# Editing a minibinder against a replication initiator protein

The starting design is a helical minibinder of 86 residues that lays its second and fourth helices against a bacterial target, the Replication initiator A N-terminal domain-containing protein. Every structure and outcome here is a model's prediction, and none has been measured.

Target sequence: MTDYMTTTTELPPYFFFPWFLLDMGLTLTAKLAYALLLDRARLSQLNGWTDEAGRVYIIFPIEKIAEMLGKSMTTAKNVLAELEAAGLIERKRQQFSKPNHIYVKLPDGQKFSRP

Starting binder: MSLIERIEDLAERGEDKSAAMQLLDEFYESGEATKEEKERLADFAIDAARRTGSMLAKAIAKRAILDAYDDGDDELADRYNERLAS

Predicted starting complex, target first:
Amino acid sequence: MTDYMTTTTELPPYFFFPWFLLDMGLTLTAKLAYALLLDRARLSQLNGWTDEAGRVYIIFPIEKIAEMLGKSMTTAKNVLAELEAAGLIERKRQQFSKPNHIYVKLPDGQKFSRP
Amino acid sequence: MSLIERIEDLAERGEDKSAAMQLLDEFYESGEATKEEKERLADFAIDAARRTGSMLAKAIAKRAILDAYDDGDDELADRYNERLAS
């Protein structure tokens, strides 16, 4: 059941989909994945989960990424490779089979305005 | 044209990223890719990324590096990383 948006409608929960993603040469699946990873990084930021340099990281298994996207493990791996190639994430291998840290990166601190 | 040749062609032209990524899914998902085919694709993608700056070629290269780590061939993955960064 749906209803019209009015001047008094409270919006449902949402997460950020940054405008710069629209201009990136990424697949739609990769754009969605980035926005979801950014939302998880925001939670890490709020919780203070940082490395020794103060960089926010997330621990997010590839299986969970695939589940959230409704895609296969292979597609999730391909999507992460796209994002890494674009410089939007960095994965750090951990020793002794520990889960990798994922660092979510943003374009340099220029003004972000809507088109 | 073979699957690997189709991927190479799209990566070289930098066009139709969705089609290229779909073919890349097929390449890895089937489990039929040989070590030789994986190495051919990795070599091509690294060279294309360095020659052209193609983000699609770089994505294919990054995927090959992940695959090599997943296979436990850390030495190969490290060599790919070094070539891609050089």

Residues belong to the binder unless marked as the target's. On helix 2, Met21 and Leu24 lie against target Asn78, while Asp25 and Glu29 hydrogen-bond to target Thr75 and Thr74, respectively. Helix 4 runs from Met55, beside target Ala85 and Ala86, to Asp70, which forms a salt bridge with target Lys77. On helix 5, Asp74 pairs with target Arg93.

## 1. K58F+Y69R+D70W

What does K58F+Y69R+D70W do to the starting design? It is strongly disfavored by the calculation. The original residues touch target Ala85, Arg93 and Lys77, respectively, and the mutant cannot be placed reliably. Removing a salt bridge and putting arginine near arginine could both contribute.

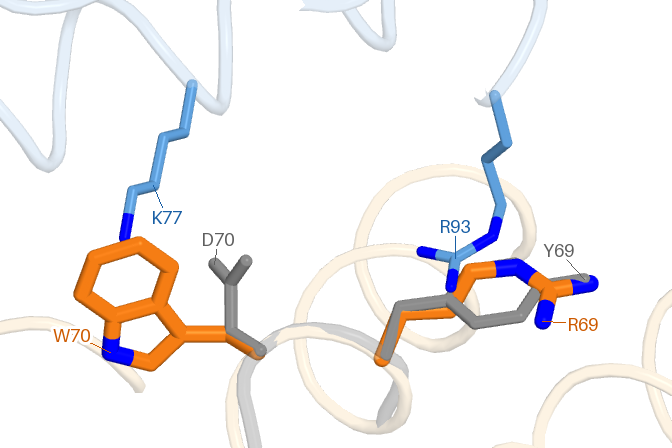
D70W+Y69R overlaid on the earlier pose near target Lys77 and Arg93, with old side chains gray, new ones orange and target residues blue. Each close-up shows one of several predicted models, with close polar atoms joined by dashes; only those that persist from model to model count as bonds in the text.

## 2. K17Y+S18A+A59L

How does K17Y+S18A+A59L compare with the start? It is expected to hurt. Lys17 rests on target Gly25, Ser18 grazes target Thr27, and Ala59 meets target Glu82. The mutant's position is uncertain, so its contacts offer no explanation.

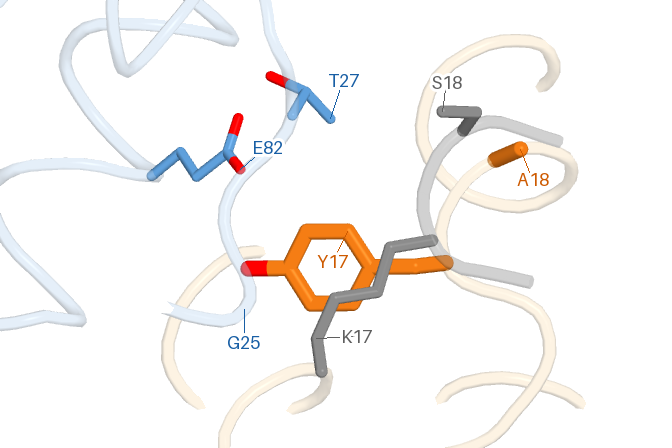
K17Y+S18A beside target Gly25, Thr27 and Glu82.

## 3. M55L+Y69D

What if the start receives M55L+Y69D? The pair is predicted to be beneficial and gives the best design so far. Tyr69 lay against target Arg93; Asp69 forms a salt bridge with it, and Asp78 now does too. Leu55 only skims target Ala85 and Ala86, where methionine sat more snugly. Gathering acids around the arginine plausibly helps, although neither edit is tested alone.

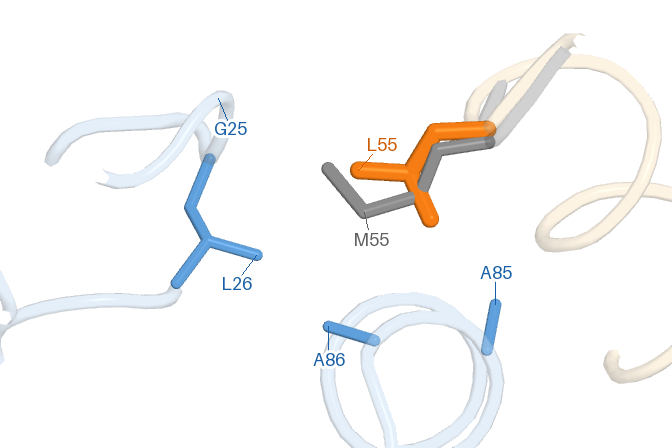
M55L with target Gly25, Leu26, Ala85 and Ala86.

## 4. K62I+L66E

With that pair carried forward, what comes of K62I+L66E? It is predicted to destabilize the complex greatly. Lys62 covers target Ala81, Glu84 and Ala85, and Leu66 leans on target Lys77 and Arg91. The mutant has no dependable placement. An acid might seem suited to those basic neighbors, but their long hydrocarbon stems may prefer leucine.

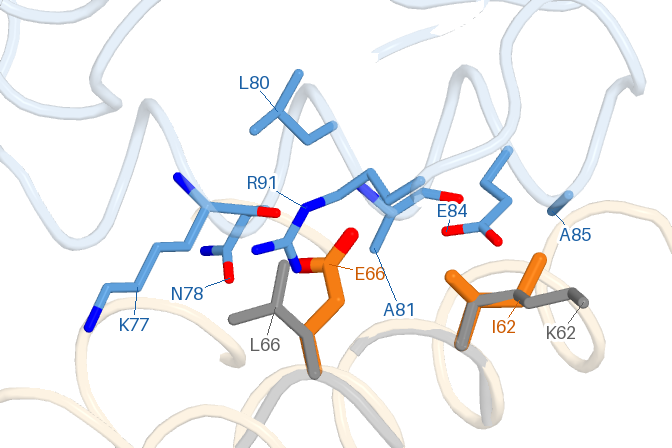
K62I+L66E on the earlier pose, near target Lys77, Ala81, Glu84 and Arg91.

## 5. K17R+A59L+D69H

Where does K17R+A59L+D69H lead? This mutant is less likely to bind, by the model. Arg17 gains a hydrogen bond to the backbone of target Gly25 and a salt bridge to target Glu82, which Leu59 touches as alanine did. However, positions 69 and 78 lose their salt bridges to target Arg93, which may outweigh the gains.

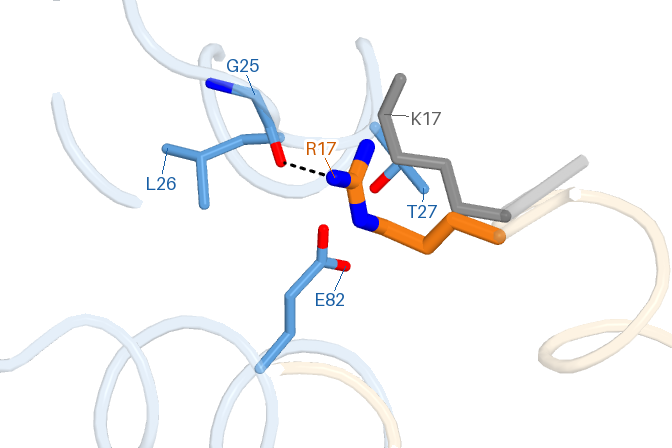
K17R with target Gly25, Leu26, Thr27 and Glu82.

## 6. M21Q+Y28F

How does helix 2 respond to M21Q+Y28F? The edits are predicted to be highly deleterious. Met21 spans target Thr27, Asn78 and Glu82, whereas Tyr28 only brushes target Thr74 and Asn78. Trading methionine's flexible, nonpolar surface for an amide seems the likelier cause, though there is no trustworthy mutant complex to check.

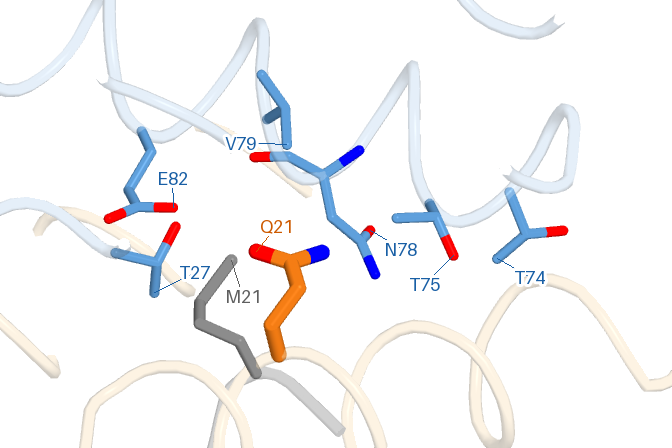
M21Q superimposed on the earlier pose, beside target Thr27, Asn78 and Glu82.

## 7. K17E+L55P

What should we expect from K17E+L55P? The calculation disfavors it heavily. Lys17 contacts target Gly25, and Leu55 lightly touches target Ala85 and Ala86; no clear arrangement emerges for the mutant. Proline may distort helix 4, and Glu17 may be repelled by target Glu82.

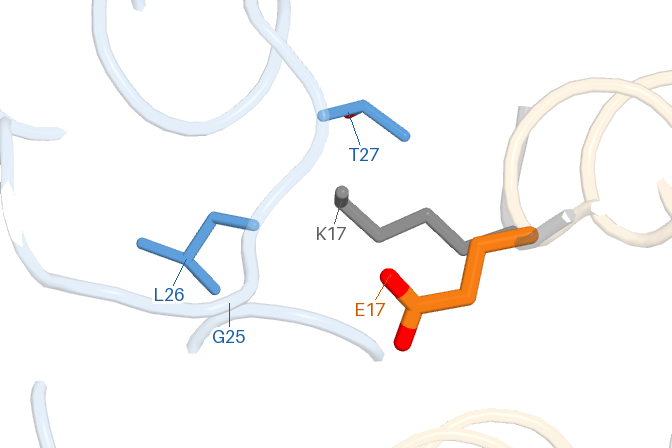
K17E on the earlier pose, by target Gly25, Leu26 and Thr27.

## 8. E29T+K62R

Which way does E29T+K62R go? It is expected to hurt badly, and the model cannot settle on a placement. Threonine may be too short to replace Glu29's hydrogen bond to target Thr74. Arginine keeps Lys62's charge, but its broad polar tip may fit poorly over target Ala81 and Ala85.

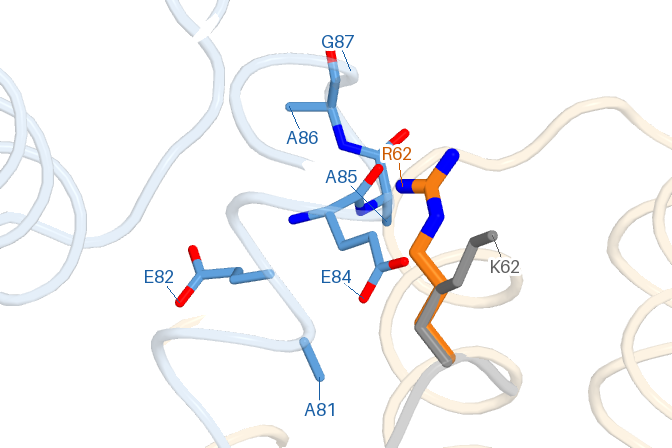
K62R overlaid on the earlier pose, with target Ala81, Glu84 and Ala85.

## 9. A59L+K62F

What happens with A59L+K62F? It is predicted to stabilize the complex, and both edits are carried forward. Phe62 covers target Ala81, Glu84 and Ala85, as lysine did, while Leu59 reaches target Ala81 as well as Glu82. Leu66 gains target Ile62 and Leu80, and Lys17 pairs with target Glu82, though Asp25 loses a hydrogen bond to target Thr75's backbone. Better nonpolar packing is a reasonable inference for the two edits together.

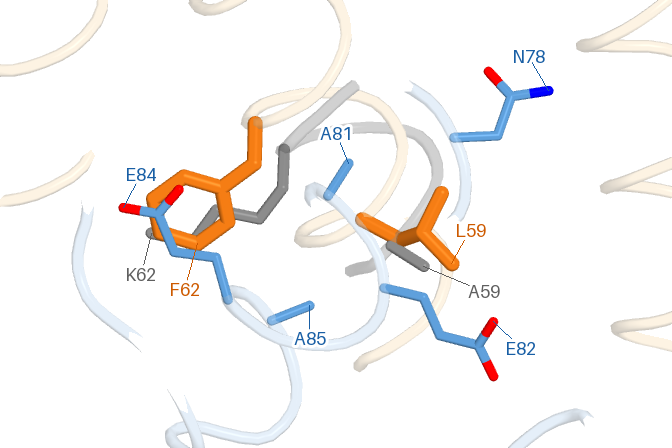
K62F+A59L against target Ala81, Glu82, Glu84 and Ala85.

## 10. E29Q+L59Y

How does E29Q+L59Y fare against the best design so far? It is disfavored by the calculation. Gln29 keeps the hydrogen bond to target Thr74 but not the packing, and Tyr59 extends to target Asn78. Asp25 loses its hydrogen bond to target Thr75, and Leu66 trades target Ile62 for Ala81, suggesting a less comfortable fit.

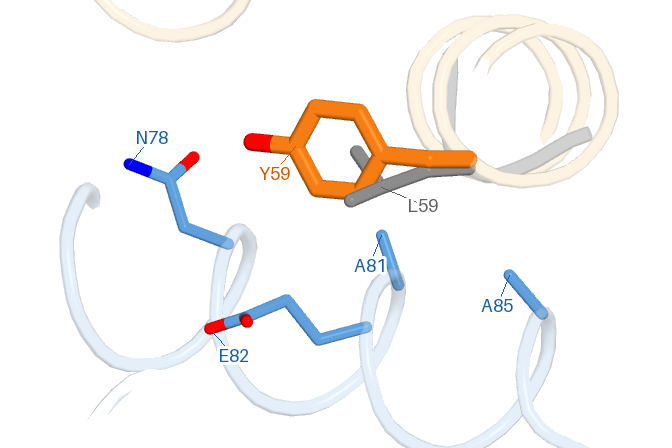
L59Y among target Asn78, Ala81, Glu82 and Ala85.

## 11. K17I+E29L

What if K17I+E29L replaces two charges with hydrocarbon? The mutant is far less likely to bind, by the model. Ile17 touches target Glu82 but lacks lysine's salt bridge to it and hydrogen bond to target Gly25. Leu29 cannot hydrogen-bond to target Thr74. New packing elsewhere, including Met21 on target Val79, apparently fails to compensate.

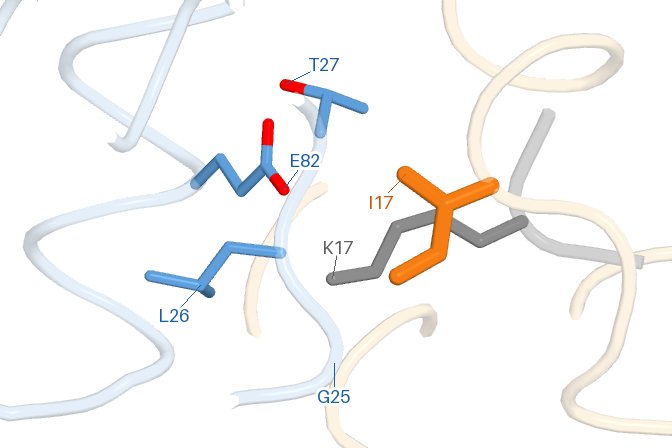
K17I near target Gly25, Leu26, Thr27 and Glu82.

## 12. K17R+Y28N

What does K17R+Y28N bring? It is predicted to be strongly deleterious. Arg17 keeps the hydrogen bond to target Gly25 but no longer pairs with target Glu82, and position 28 remains marginal. Asp25 and Glu29 lose their hydrogen bonds to target Thr75 and Thr74, perhaps costing more than a new salt bridge from Asp67 to target Lys77 returns.

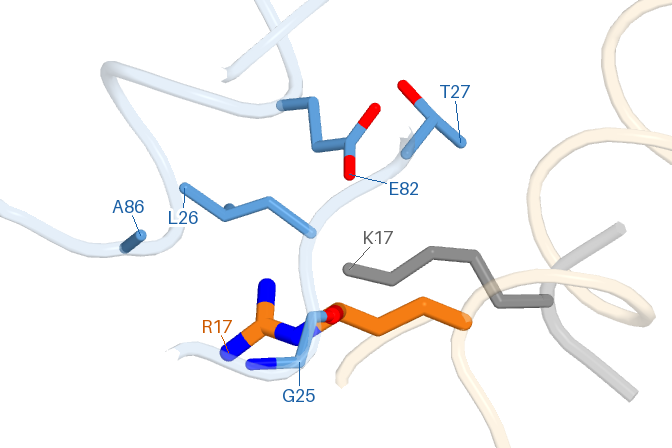
K17R alongside target Gly25, Leu26 and Glu82.

## 13. L59A+D69Y

What if L59A+D69Y restores two starting residues? This is expected to hurt. Ala59 gives up target Ala81, and Lys17 loses its salt bridge to target Glu82. Tyr69 merely rests on target Arg93, where aspartate paired with both target Arg91 and Arg93. The result fits a preference for an acid at 69, without isolating it.

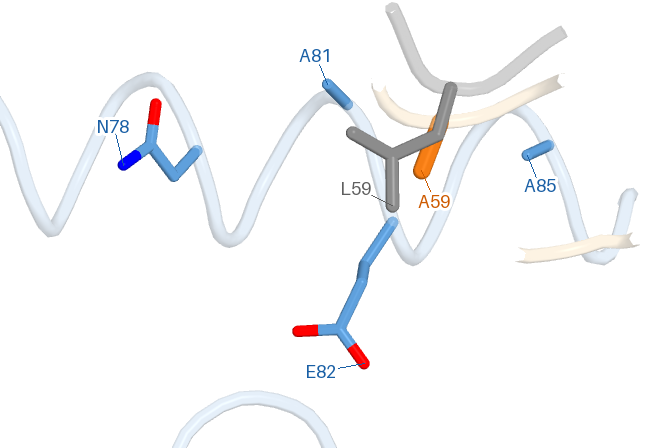
L59A with target Asn78, Ala81, Glu82 and Ala85.

## 14. L24Q+L59K+D70M

How is L24Q+L59K+D70M received? It is predicted to destabilize the complex severely, leaving the binder's position unresolved. The edits put polar groups where Leu24 met target Asn78 and Leu59 met target Ala81 and Glu82, and they remove the acid paired with target Lys77. Any of these could matter.

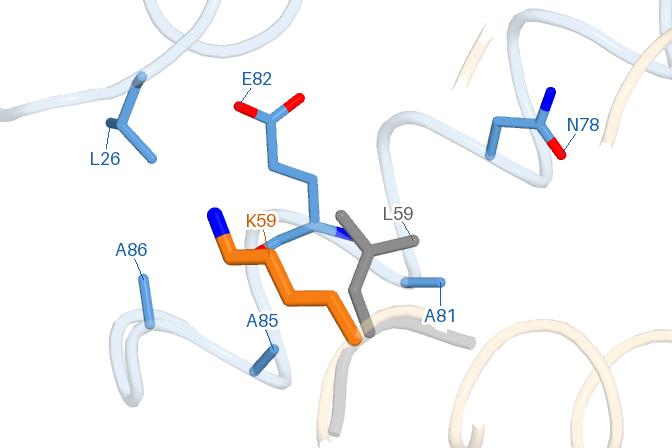
L59K on the earlier pose, near target Ala81, Glu82 and Ala85.

## 15. K17Q+L24W+L59A

What becomes of K17Q+L24W+L59A? It is favored by the calculation and becomes the best design so far. Trp24 takes over leucine's contact with target Asn78, Gln17 gives up lysine's polar bonds, and Ala59 only grazes the target. Met21, Asp25 and Leu55 gain packing on target Thr27, Thr75 and Ala85, respectively, while other contacts go, including Glu29's hydrogen bond to target Thr74. The broad tryptophan ring may seat helix 2 better, but these mixed changes single out no edit.

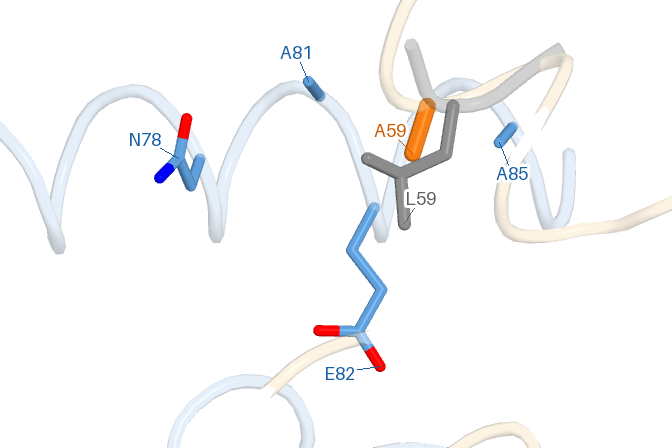
L59A facing target Asn78, Ala81, Glu82 and Ala85.

## 16. D9E+L55M

On that new background, what does D9E+L55M do? It is expected to hurt a great deal. Position 9 has no lasting contact with the target before or after, and Met55 lies on target Ala85 and Ala86 just as leucine does. The contacts do not explain this result.

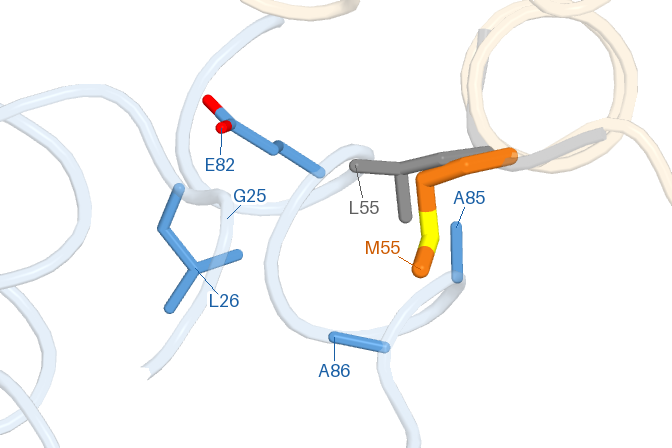
L55M beside target Gly25, Ala85 and Ala86.

## 17. K58V+R63D

How does K58V+R63D turn out? The calculation disfavors it sharply and finds no convincing placement. Lys58 hydrogen-bonds to the backbone of target Ala85, and Arg63 to target Asn78 and the backbone of target Thr74. Although Arg63 sits near the like charge of target Lys77, those bonds may be worth more than relieving the repulsion.

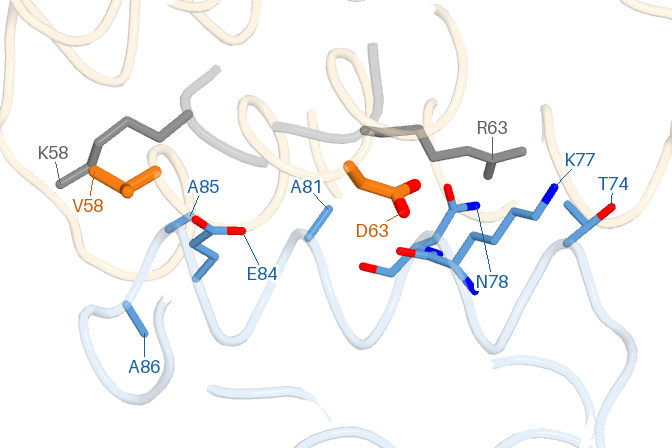
R63D+K58V overlaid on the earlier pose, with target Thr74, Lys77, Asn78 and Ala85.

## 18. W24S+K58M+R63Q

What about W24S+K58M+R63Q? By the model, this mutant is much less likely to bind, and its contacts are uncertain. Serine offers little of tryptophan's surface against target Asn78, methionine cannot donate lysine's hydrogen bond to target Ala85, and glutamine may not reach arginine's partners. Their effects cannot be separated.

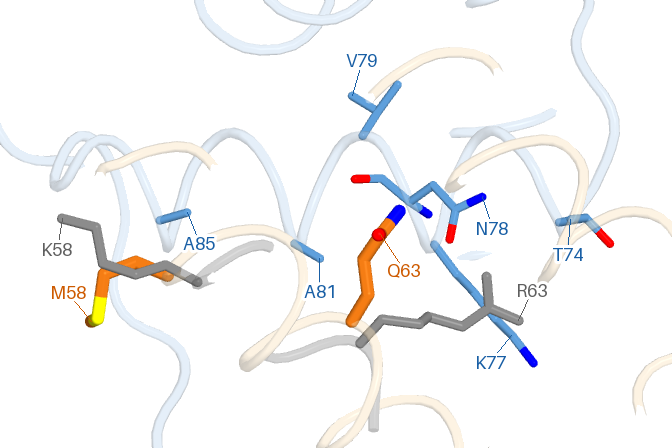
R63Q+K58M on the earlier pose, near target Thr74, Asn78 and Ala85.

## 19. L55V+F62T+A77L

What follows from L55V+F62T+A77L? It is predicted to be very deleterious, with no reliable arrangement of the complex. Valine and threonine are smaller and less suited to helices than Leu55 and Phe62, so they may cover the patch around target Ala85 poorly. Ala77 only brushed target Arg93, and leucine's effect there is unclear.

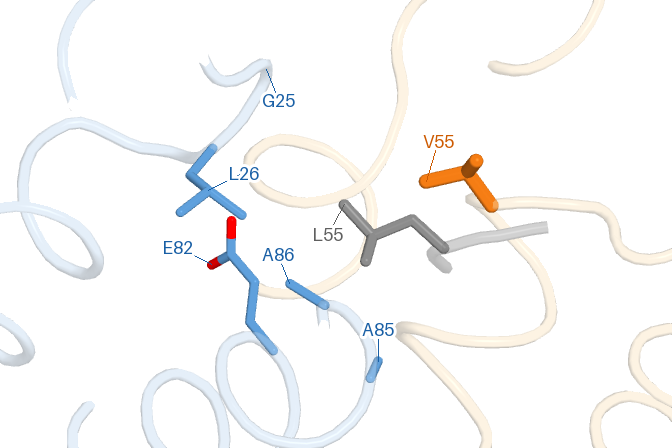
L55V superimposed on the earlier pose, by target Gly25, Ala85 and Ala86.

## What the target wants from a binder

The best design overall is mutant 15, which carries K17Q+L24W+M55L+K62F+Y69D and is strongly favored over the start by the calculation.

Final binder: MSLIERIEDLAERGEDQSAAMQLWDEFYESGEATKEEKERLADFAIDAARRTGSLLAKAIAFRAILDADDDGDDELADRYNERLAS

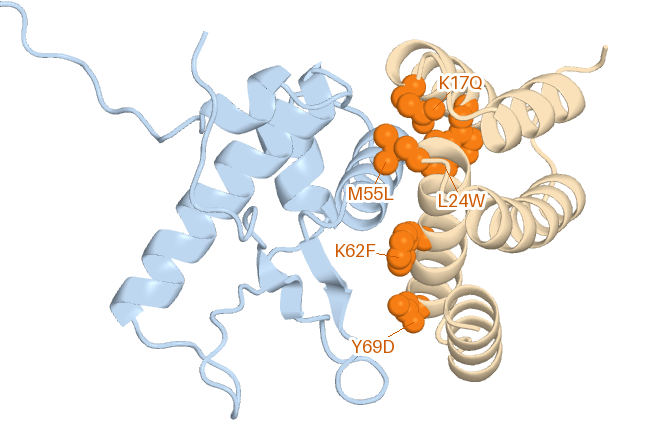
The whole final complex, with the target pale blue, the binder pale orange and side chains that differ from the start as orange spheres.

Because edits always come in groups, preferences at single positions are inferences. Along helix 4, the predictions favor substantial nonpolar side chains: Leu55 and Phe62 over the patch formed by target Ala81, Ala85 and Ala86, and Leu66 against target Ile62, Lys77, Leu80 and Arg91. On helix 2, they favor Met21 against target Thr27 and Glu82, and a large nonpolar residue such as Trp24 on target Asn78.

Around this packing, the favored design keeps polar partners. Asp25 hydrogen-bonds to target Thr75 and Asn78, and Glu29 to target Ser72, while the long donors Lys58 and Arg63 reach the target's backbone. Acids meet the target's basic residues, with Asp70 at target Lys77 and Asp69, Asp74 and Asp78 around target Arg93.

Positions 17 and 59 are less settled, since favored mutants carry lysine or glutamine at the first and alanine or leucine at the second. The predictions argue against removing the acids at 69 and 70, shortening the donors at 58 and 63, putting polar residues at 21, 24 or 66, or placing proline or β-branched residues at the helix 4 sites where they are tried. They also caution against judging an edit by its own new contacts, because a local gain can come with lost bonds elsewhere on the interface.